Designing a helical minibinder against a protein-lysine methyltransferase

Exposed aromatic rings offer a binder surface to bury, but charged groups beside them are costly to take out of water without a partner. This site, on a protein-lysine N-methyltransferase from Pelagomonadales, presented both, largely on loops. The structures and binding outcomes described here all came from computational prediction, not from experiment.

The target sequence, possibly one domain of the protein, was: MSALDNNANDSDSSDGVPEIGLDALRPEALAALLSVKQARETASMDTTALPDDFGMSQFWYTDACADALAAAVRDRGRVAVVSCPTAHRALCRAGDGESVLFEFDARCGVNLGDRFCRYDFTEDFHTKIPSHFEGSFDVVVLDPPYVSRDCLEAFWSFAAWLSRGAAAKVVLTSVVNRPWLRADWGLALTDFELRFTSKLCTPLRAFTDCEEVAKRLGGFAPPED

The starting binder, with four helices in 63 residues, was: SWLKELLKNPTKEEKQVLELISKVLTGEIRPRYLFAQLEKKDPEKAKFFKKAFFAIYEEIKKN

This is the structural model for those sequences.
Amino acid sequence: MSALDNNANDSDSSDGVPEIGLDALRPEALAALLSVKQARETASMDTTALPDDFGMSQFWYTDACADALAAAVRDRGRVAVVSCPTAHRALCRAGDGESVLFEFDARCGVNLGDRFCRYDFTEDFHTKIPSHFEGSFDVVVLDPPYVSRDCLEAFWSFAAWLSRGAAAKVVLTSVVNRPWLRADWGLALTDFELRFTSKLCTPLRAFTDCEEVAKRLGGFAPPED
Amino acid sequence: SWLKELLKNPTKEEKQVLELISKVLTGEIRPRYLFAQLEKKDPEKAKFFKKAFFAIYEEIKKN
Repeated sequence: MSALDNNANDSDSSDGVPEIGLDALRPEALAALLSVKQARETASMDTTALPDDFGMSQFWYTDACADALAAAVRDRGRVAVVSCPTAHRALCRAGDGESVLFEFDARCGVNLGDRFCRYDFTEDFHTKIPSHFEGSFDVVVLDPPYVSRDCLEAFWSFAAWLSRGAAAKVVLTSVVNRPWLRADWGLALTDFELRFTSKLCTPLRAFTDCEEVAKRLGGFAPPED
Repeated sequence: SWLKELLKNPTKEEKQVLELISKVLTGEIRPRYLFAQLEKKDPEKAKFFKKAFFAIYEEIKKN
């Protein structure tokens, strides 16, 4: 039961609301803030990963995590990487020249040429994405920005359109989606955890329908009841 | 302080930003996408979000 010890105040005695009056935040967000503090106290959490530009860098996956994800999906044909510039960079570092990044933020596409395509999941991809990408990919990695099923469904629809036949799918999302991802899309949770460079964010999990990709990501997690 | 006053008496727009911060902290929204969207659609709200989020984080870091 650790609290905000360096304030020398009452935050030690319970789940501890911080002294700064965070009652405008929902209880779940407050709990998340307190869990970050606890992680810092039990591990060397250095917050130098929060740069002043507050750009995209503090919310990237770690290089080790991105390299592992790239290793799991490479050498299985052509890879579409949707909304995960860190994984695409890792594929490029590993020597891949065929993968394409589909991403909302055009800044991520600088120097990628035709290996970048701007993608906004709120728009109709049939009218916005060049048709030569249809059916062109053997693996699709999806990193949807919202935990909601509506967002995942938009991404899934796009993945189906990109897929050459029965392309392998990898979905990076919250474990809260586990039951319906398995039941409805055949996506099983792996033992792989994705971690951001900032420790403010809860690690995400990787789901796949491909046994070989799952093995490279540490295997499938045990079944839940 | 500025953060204390913000949290005590937020305006309606400020409360909306605090709710977005809450969603980022709970993992409901990926911050990278949110920041890119806000910077494009409403740069002033993005600046305020960044300032408030960083201030909350620094306050937590002190404890």

Each variant carried substitutions in the binder and was compared with the template, the best design up to that point.

The first variant combined Glu28Ser and Arg30Asn in the loop before the third helix. Glu28 had formed a salt bridge with target Arg26, while Arg30 had paired with target Asp143 and reached Pro144, Pro145, Leu172 and Leu204. In silico, affinity declined relative to the template. Both backbone hydrogen bonds, to target Val147 and Pro145, survived, but the salt bridges disappeared and the binder shifted, losing second-helix packing on target Ala29. Either substitution, or their combination, could have been responsible.

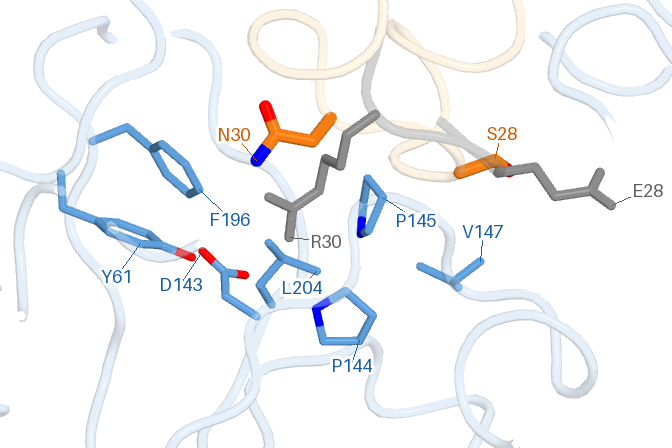
Arg30Asn and Glu28Ser near target Asp143, Pro145 and Val147, with old side chains gray, new ones orange and target residues blue. Each close-up shows one of several predicted models, with close polar atoms joined by dashes; the description keeps to bonds found in a majority of the models.

Tyr33Asn came with Lys62Glu. Tyr33, in the third helix, had packed against target Phe104, Phe121, Pro145 and Tyr146, whereas Lys62 only grazed the target. Introduced together, they severely compromised predicted affinity, and no reliable binding mode emerged. Removing a ring from that aromatic cluster seemed the likelier cause.

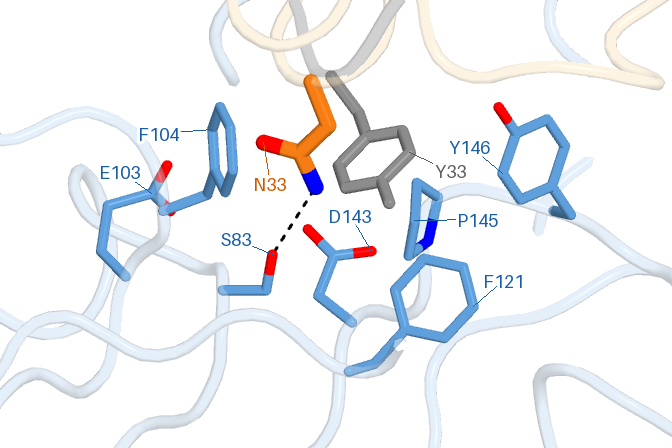
Tyr33Asn among target Phe104, Phe121, Pro145 and Tyr146.

Arg32Glu was paired with Asn63Asp. Arg32, also in the third helix, had formed a salt bridge with target Glu103, hydrogen-bonded to the Ser83 backbone and lain against Pro85. The terminal Asn63 had a backbone hydrogen bond to target Lys37. Next to the template, this variant was predicted to bind far worse and could not be placed confidently. A carboxylate facing target Glu103 would plausibly be repelled.

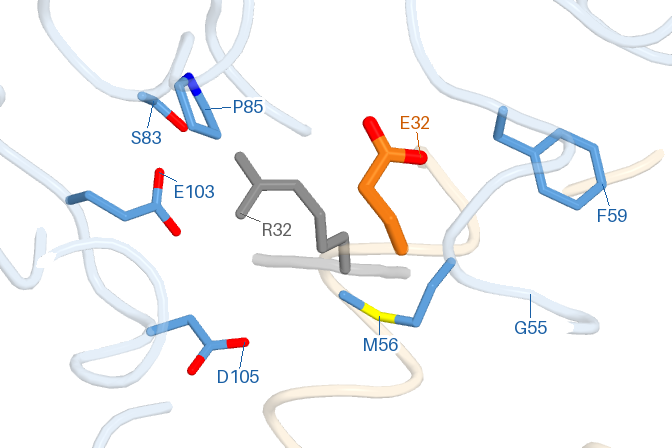
Arg32Glu beside target Ser83, Pro85 and Glu103.

Leu7Lys, Arg32Asn and Glu39Ser altered the first helix's packing on target Ile20 and Gly21, the Arg32 contacts, and a salt bridge to target Arg107, respectively. Computed affinity fell steeply, leaving no dependable pose. With a hydrophobic contact and two ion pairs disturbed at once, the loss could not be apportioned.

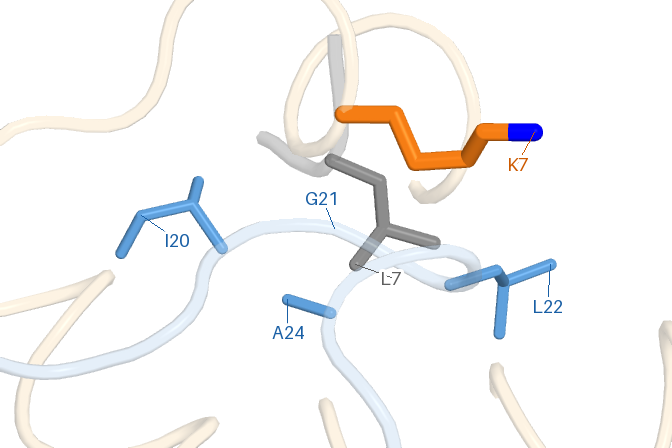
Leu7Lys near target Ile20 and Gly21.

Leu25Ile changed a second-helix residue that had rested on target Ala29 and Leu33. Introduced alone, it conserved predicted affinity. Ile25 gave up that packing but made a backbone hydrogen bond to target Thr202, perhaps an even exchange. The template was retained.

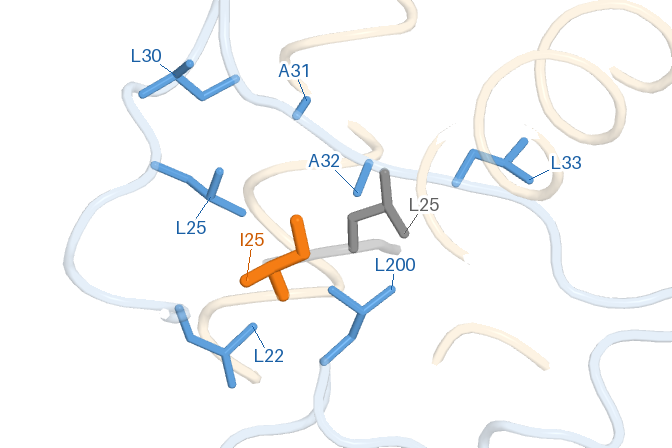
Leu25Ile near target Ala32, Leu33 and Leu200.

Phe35Tyr and Tyr57Glu came next. Phe35, in the third helix, had touched target Phe54, and Tyr57, in the fourth, had touched target Leu50 and Leu200. Against the template, the variant was predicted to bind better. In a shifted pose, Tyr35 packed on target Phe59, and Glu57 hydrogen-bonded to target Ser198 while keeping contact with Leu200. Binder Leu25, Pro31 and Phe49 also gained packing on target Leu200, Phe196 and Phe59, respectively. The benefit may have come from this broader reseating, and both substitutions entered the template.

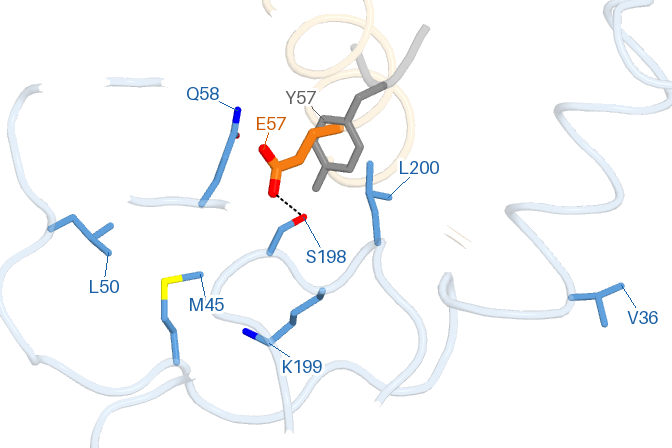
Tyr57Glu near target Leu50, Ser198 and Leu200.

Glu28Ser and Arg30Asn were then combined with Arg32Asp. In the new template, Glu28 held only its backbone bond to target Val147, while Arg30 and Arg32 had added contacts with target Tyr61 and Trp60, respectively. In silico, affinity dropped sharply, with no trustworthy pose. An acid near target Glu103 was again a reasonable suspect, although both arginines had gone.

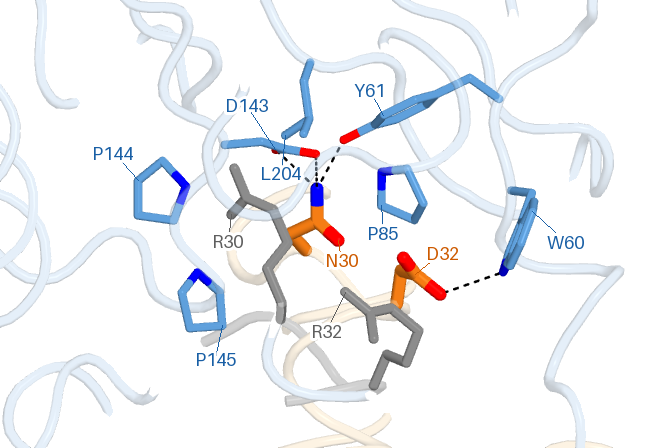
Arg30Asn and Arg32Asp with target Trp60, Tyr61, Pro85 and Asp143.

Another variant joined Arg30Asn to Ile29Val and Phe49Lys. Besides the Arg30 network around target Asp143, this affected Ile29 on target Tyr146 and the fourth helix's Phe49 on target Phe59. Together they badly compromised predicted affinity, and the binder found no convincing placement. Trimming one hydrophobic contact and putting a charge in another might have sufficed.

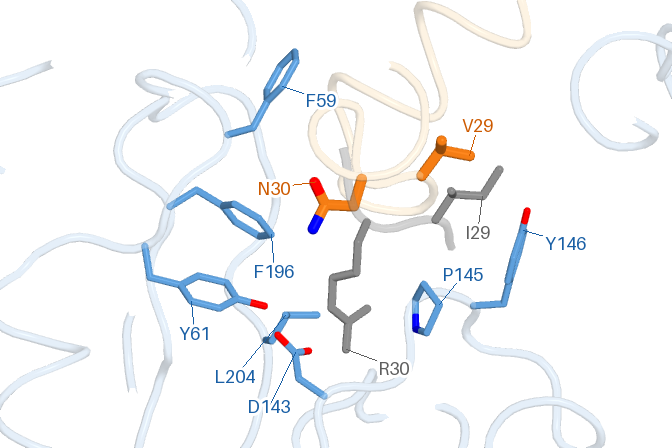
Arg30Asn and Ile29Val near target Asp143, Pro145 and Tyr146, with the variant laid onto the earlier pose.

Lys12Ala, Leu18Asp and Glu39Asp were tried together. Lys12 had no persistent target contact, Leu18 in the second helix had packed on target Leu25, and Glu39 had paired with target Arg107. This variant was predicted to bind much worse than the template. Asp39 kept its salt bridge, and Asp18 found new ones with target Lys37 and Arg40, but the binder moved, losing packing on target Phe196, Phe59 and Gln58. The new ion pairs and packing elsewhere apparently did not compensate.

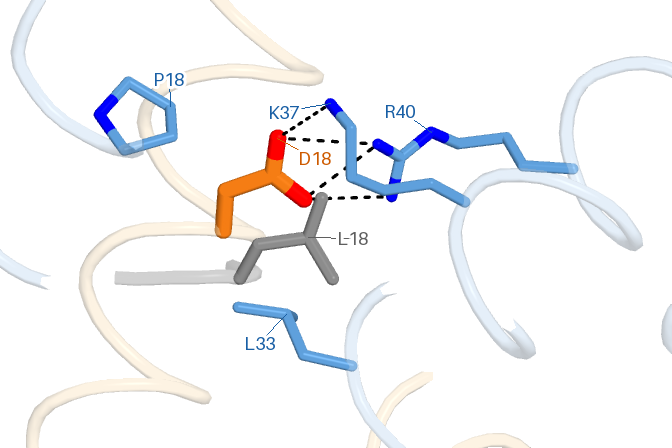
Leu18Asp near target Leu33, Lys37 and Arg40, with the old binder laid onto the new pose.

Arg32Gln and Phe49Met replaced the partners of target Glu103 and Phe59 with neutral, flexible side chains. Modelled affinity declined steeply. Gln32 only hydrogen-bonded to the backbone of target Phe59, Met49 made no lasting contact, and the displaced binder lost further packing on target Phe59, Phe196 and Leu200. Length and flexibility seemed poor replacements for a charge and a ring.

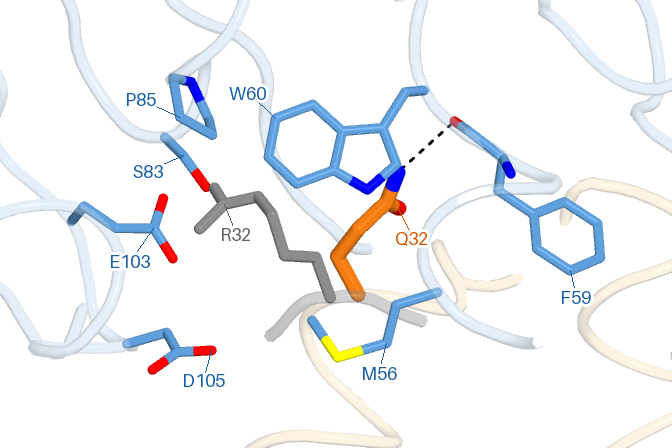
Arg32Gln near target Phe59, Trp60 and Glu103.

Arg30Asp and Gln37Glu accompanied the reversion Glu57Tyr. Arg30 had paired with target Asp143, Gln37 in the third helix had lain on target Phe104, and Glu57 had bonded to target Ser198. The combination gave a greatly compromised predicted affinity and no credible pose. Asp30 may have been repelled by target Asp143, but a charge against Phe104 or the lost hydrogen bond could also have contributed.

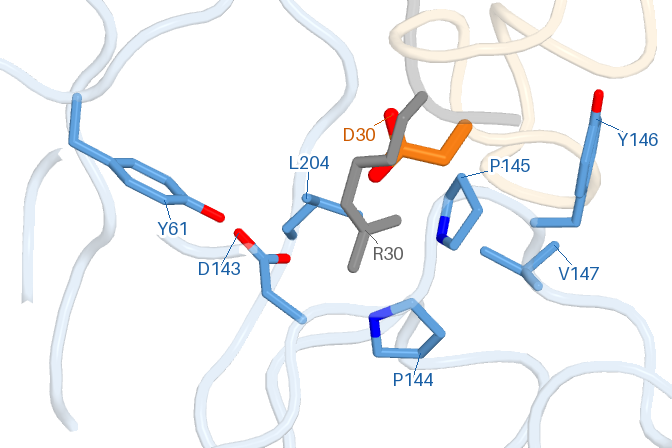
Arg30Asp near target Tyr61, Asp143 and Pro145.

Ala36Glu enlarged a third-helix residue that had only brushed target Asp105 and Arg107. The variant was predicted to bind about as well as the template and was not kept. With a shift in pose, Glu36 packed on target Phe104 and paired with Arg107, but also approached Asp105, so attraction and repulsion may have cancelled.

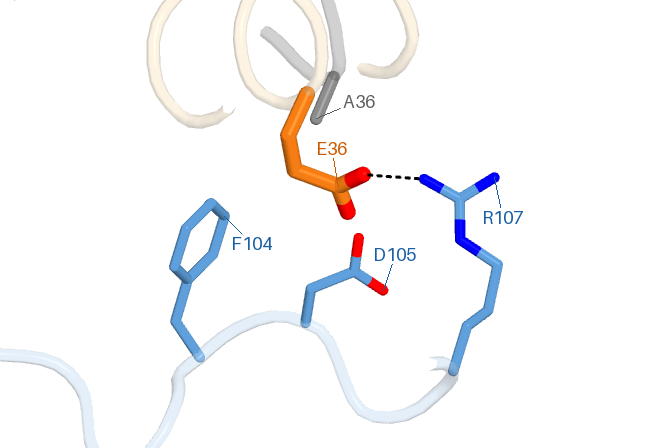
Ala36Glu beside target Phe104, Asp105 and Arg107.

Arg30Asn was then made alone, removing the side chain that bridged to target Asp143 and bonded to Tyr61 and the backbones of Pro144 and Leu172. In silico, affinity improved, and this became the template. Asn30 kept the hydrogen bonds to target Tyr61 and the Pro145 backbone, while binder Arg32 gained packing on target Phe59 and Glu57 a hydrogen bond to target Gln58. Perhaps the arginine's contacts had not repaid the cost of burying its charge. The earlier losses involving Asn30 therefore probably reflected its companion substitutions or, in the first case, the different template.

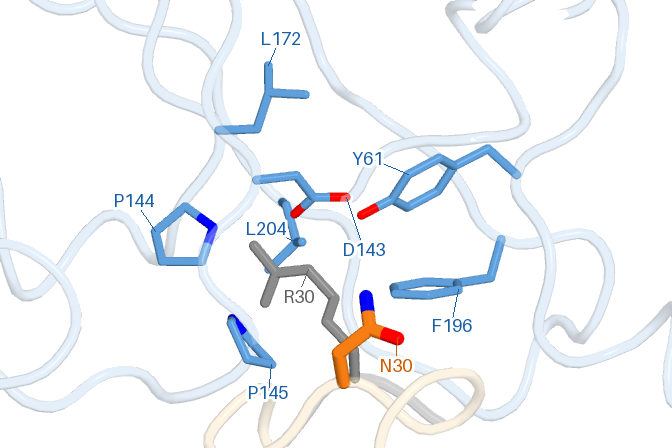
Arg30Asn among target Tyr61, Asp143, Pro145 and Leu204.

Arg32His was paired with Phe54Gln. Arg32 had engaged target Phe59, Trp60, Pro85, Ser83 and Glu103, and binder Phe54, in the fourth helix, had packed on target Met56. Predicted affinity was compromised. In a shifted pose, His32 retained the packing but neither polar bond, and Gln54 scarcely reached the target. This suggested that shape alone could not replace the arginine, although the missing phenyl ring may also have mattered.

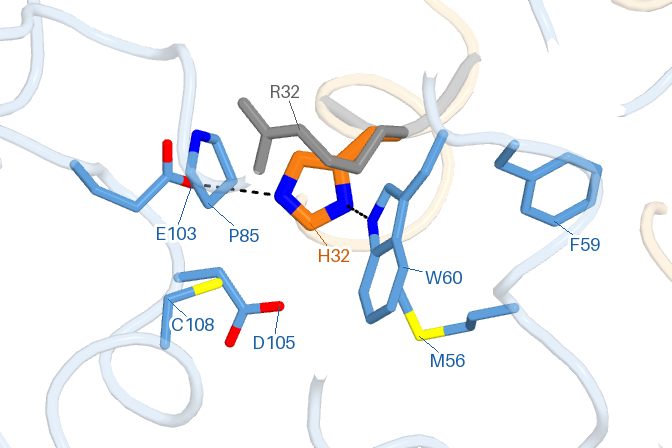
Arg32His near target Phe59, Trp60, Pro85 and Glu103, with the old binder laid onto the new pose.

Leu6Val, Leu25Ile and Gln37Leu were combined. Leu6 had no regular target contact, Leu25 now touched target Ala29 and Leu200 and made backbone bonds with Thr202, and Gln37 lay on target Phe104. The variant was predicted to bind better than the template, and all three substitutions were kept. The pose adjusted, with Val6 still free of the target, Ile25 exchanging target Ala29 for Leu33, and Leu37 covering target Gly16 as well as Phe104. A nonpolar neighbor for that ring was an attractive explanation, especially as Leu25Ile had been neutral earlier, but Gln37Leu was never isolated.

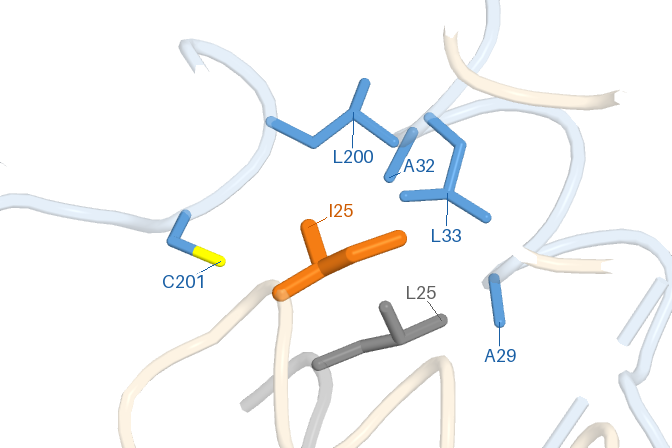
Leu25Ile near target Ala29, Leu33 and Leu200.

That variant was the best overall, with a confidently modelled interface and far better predicted binding than the start. It carried Leu6Val, Leu25Ile, Arg30Asn, Phe35Tyr, Gln37Leu and Tyr57Glu.

Its sequence was: SWLKEVLKNPTKEEKQVLELISKVITGEINPRYLYALLEKKDPEKAKFFKKAFFAIEEEIKKN

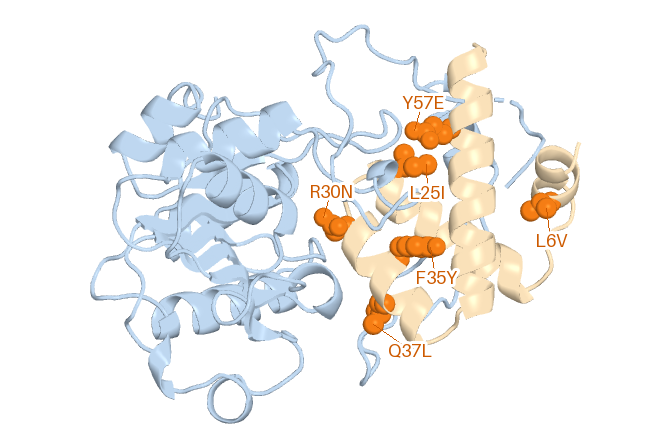
The final complex, with the target pale blue, the binder pale orange and side chains that differ from the start as orange spheres.

The predictions favored an interface centered on the binder's third helix and the loop before it. Position 30 did best with a small neutral amide, bonded to target Tyr61 and Pro145. Position 32 appeared to need arginine facing target Glu103, since every variant replacing it lost ground, though always alongside other substitutions. Around these, the models favored aromatic Tyr33 and aliphatic Leu37 on target Phe104, Ile29 on target Tyr146, and Pro31 with the rings at 35, 49, 53 and 54 on target Phe59. Ile25 covered target Leu200, while Glu39 and Glu57 supplied polar partners for target Arg107 and Ser198. The predictions argued against acids facing target Asp143 or Glu103, against polar replacements for contacting rings, and against trading hydrophobic packing for extra salt bridges.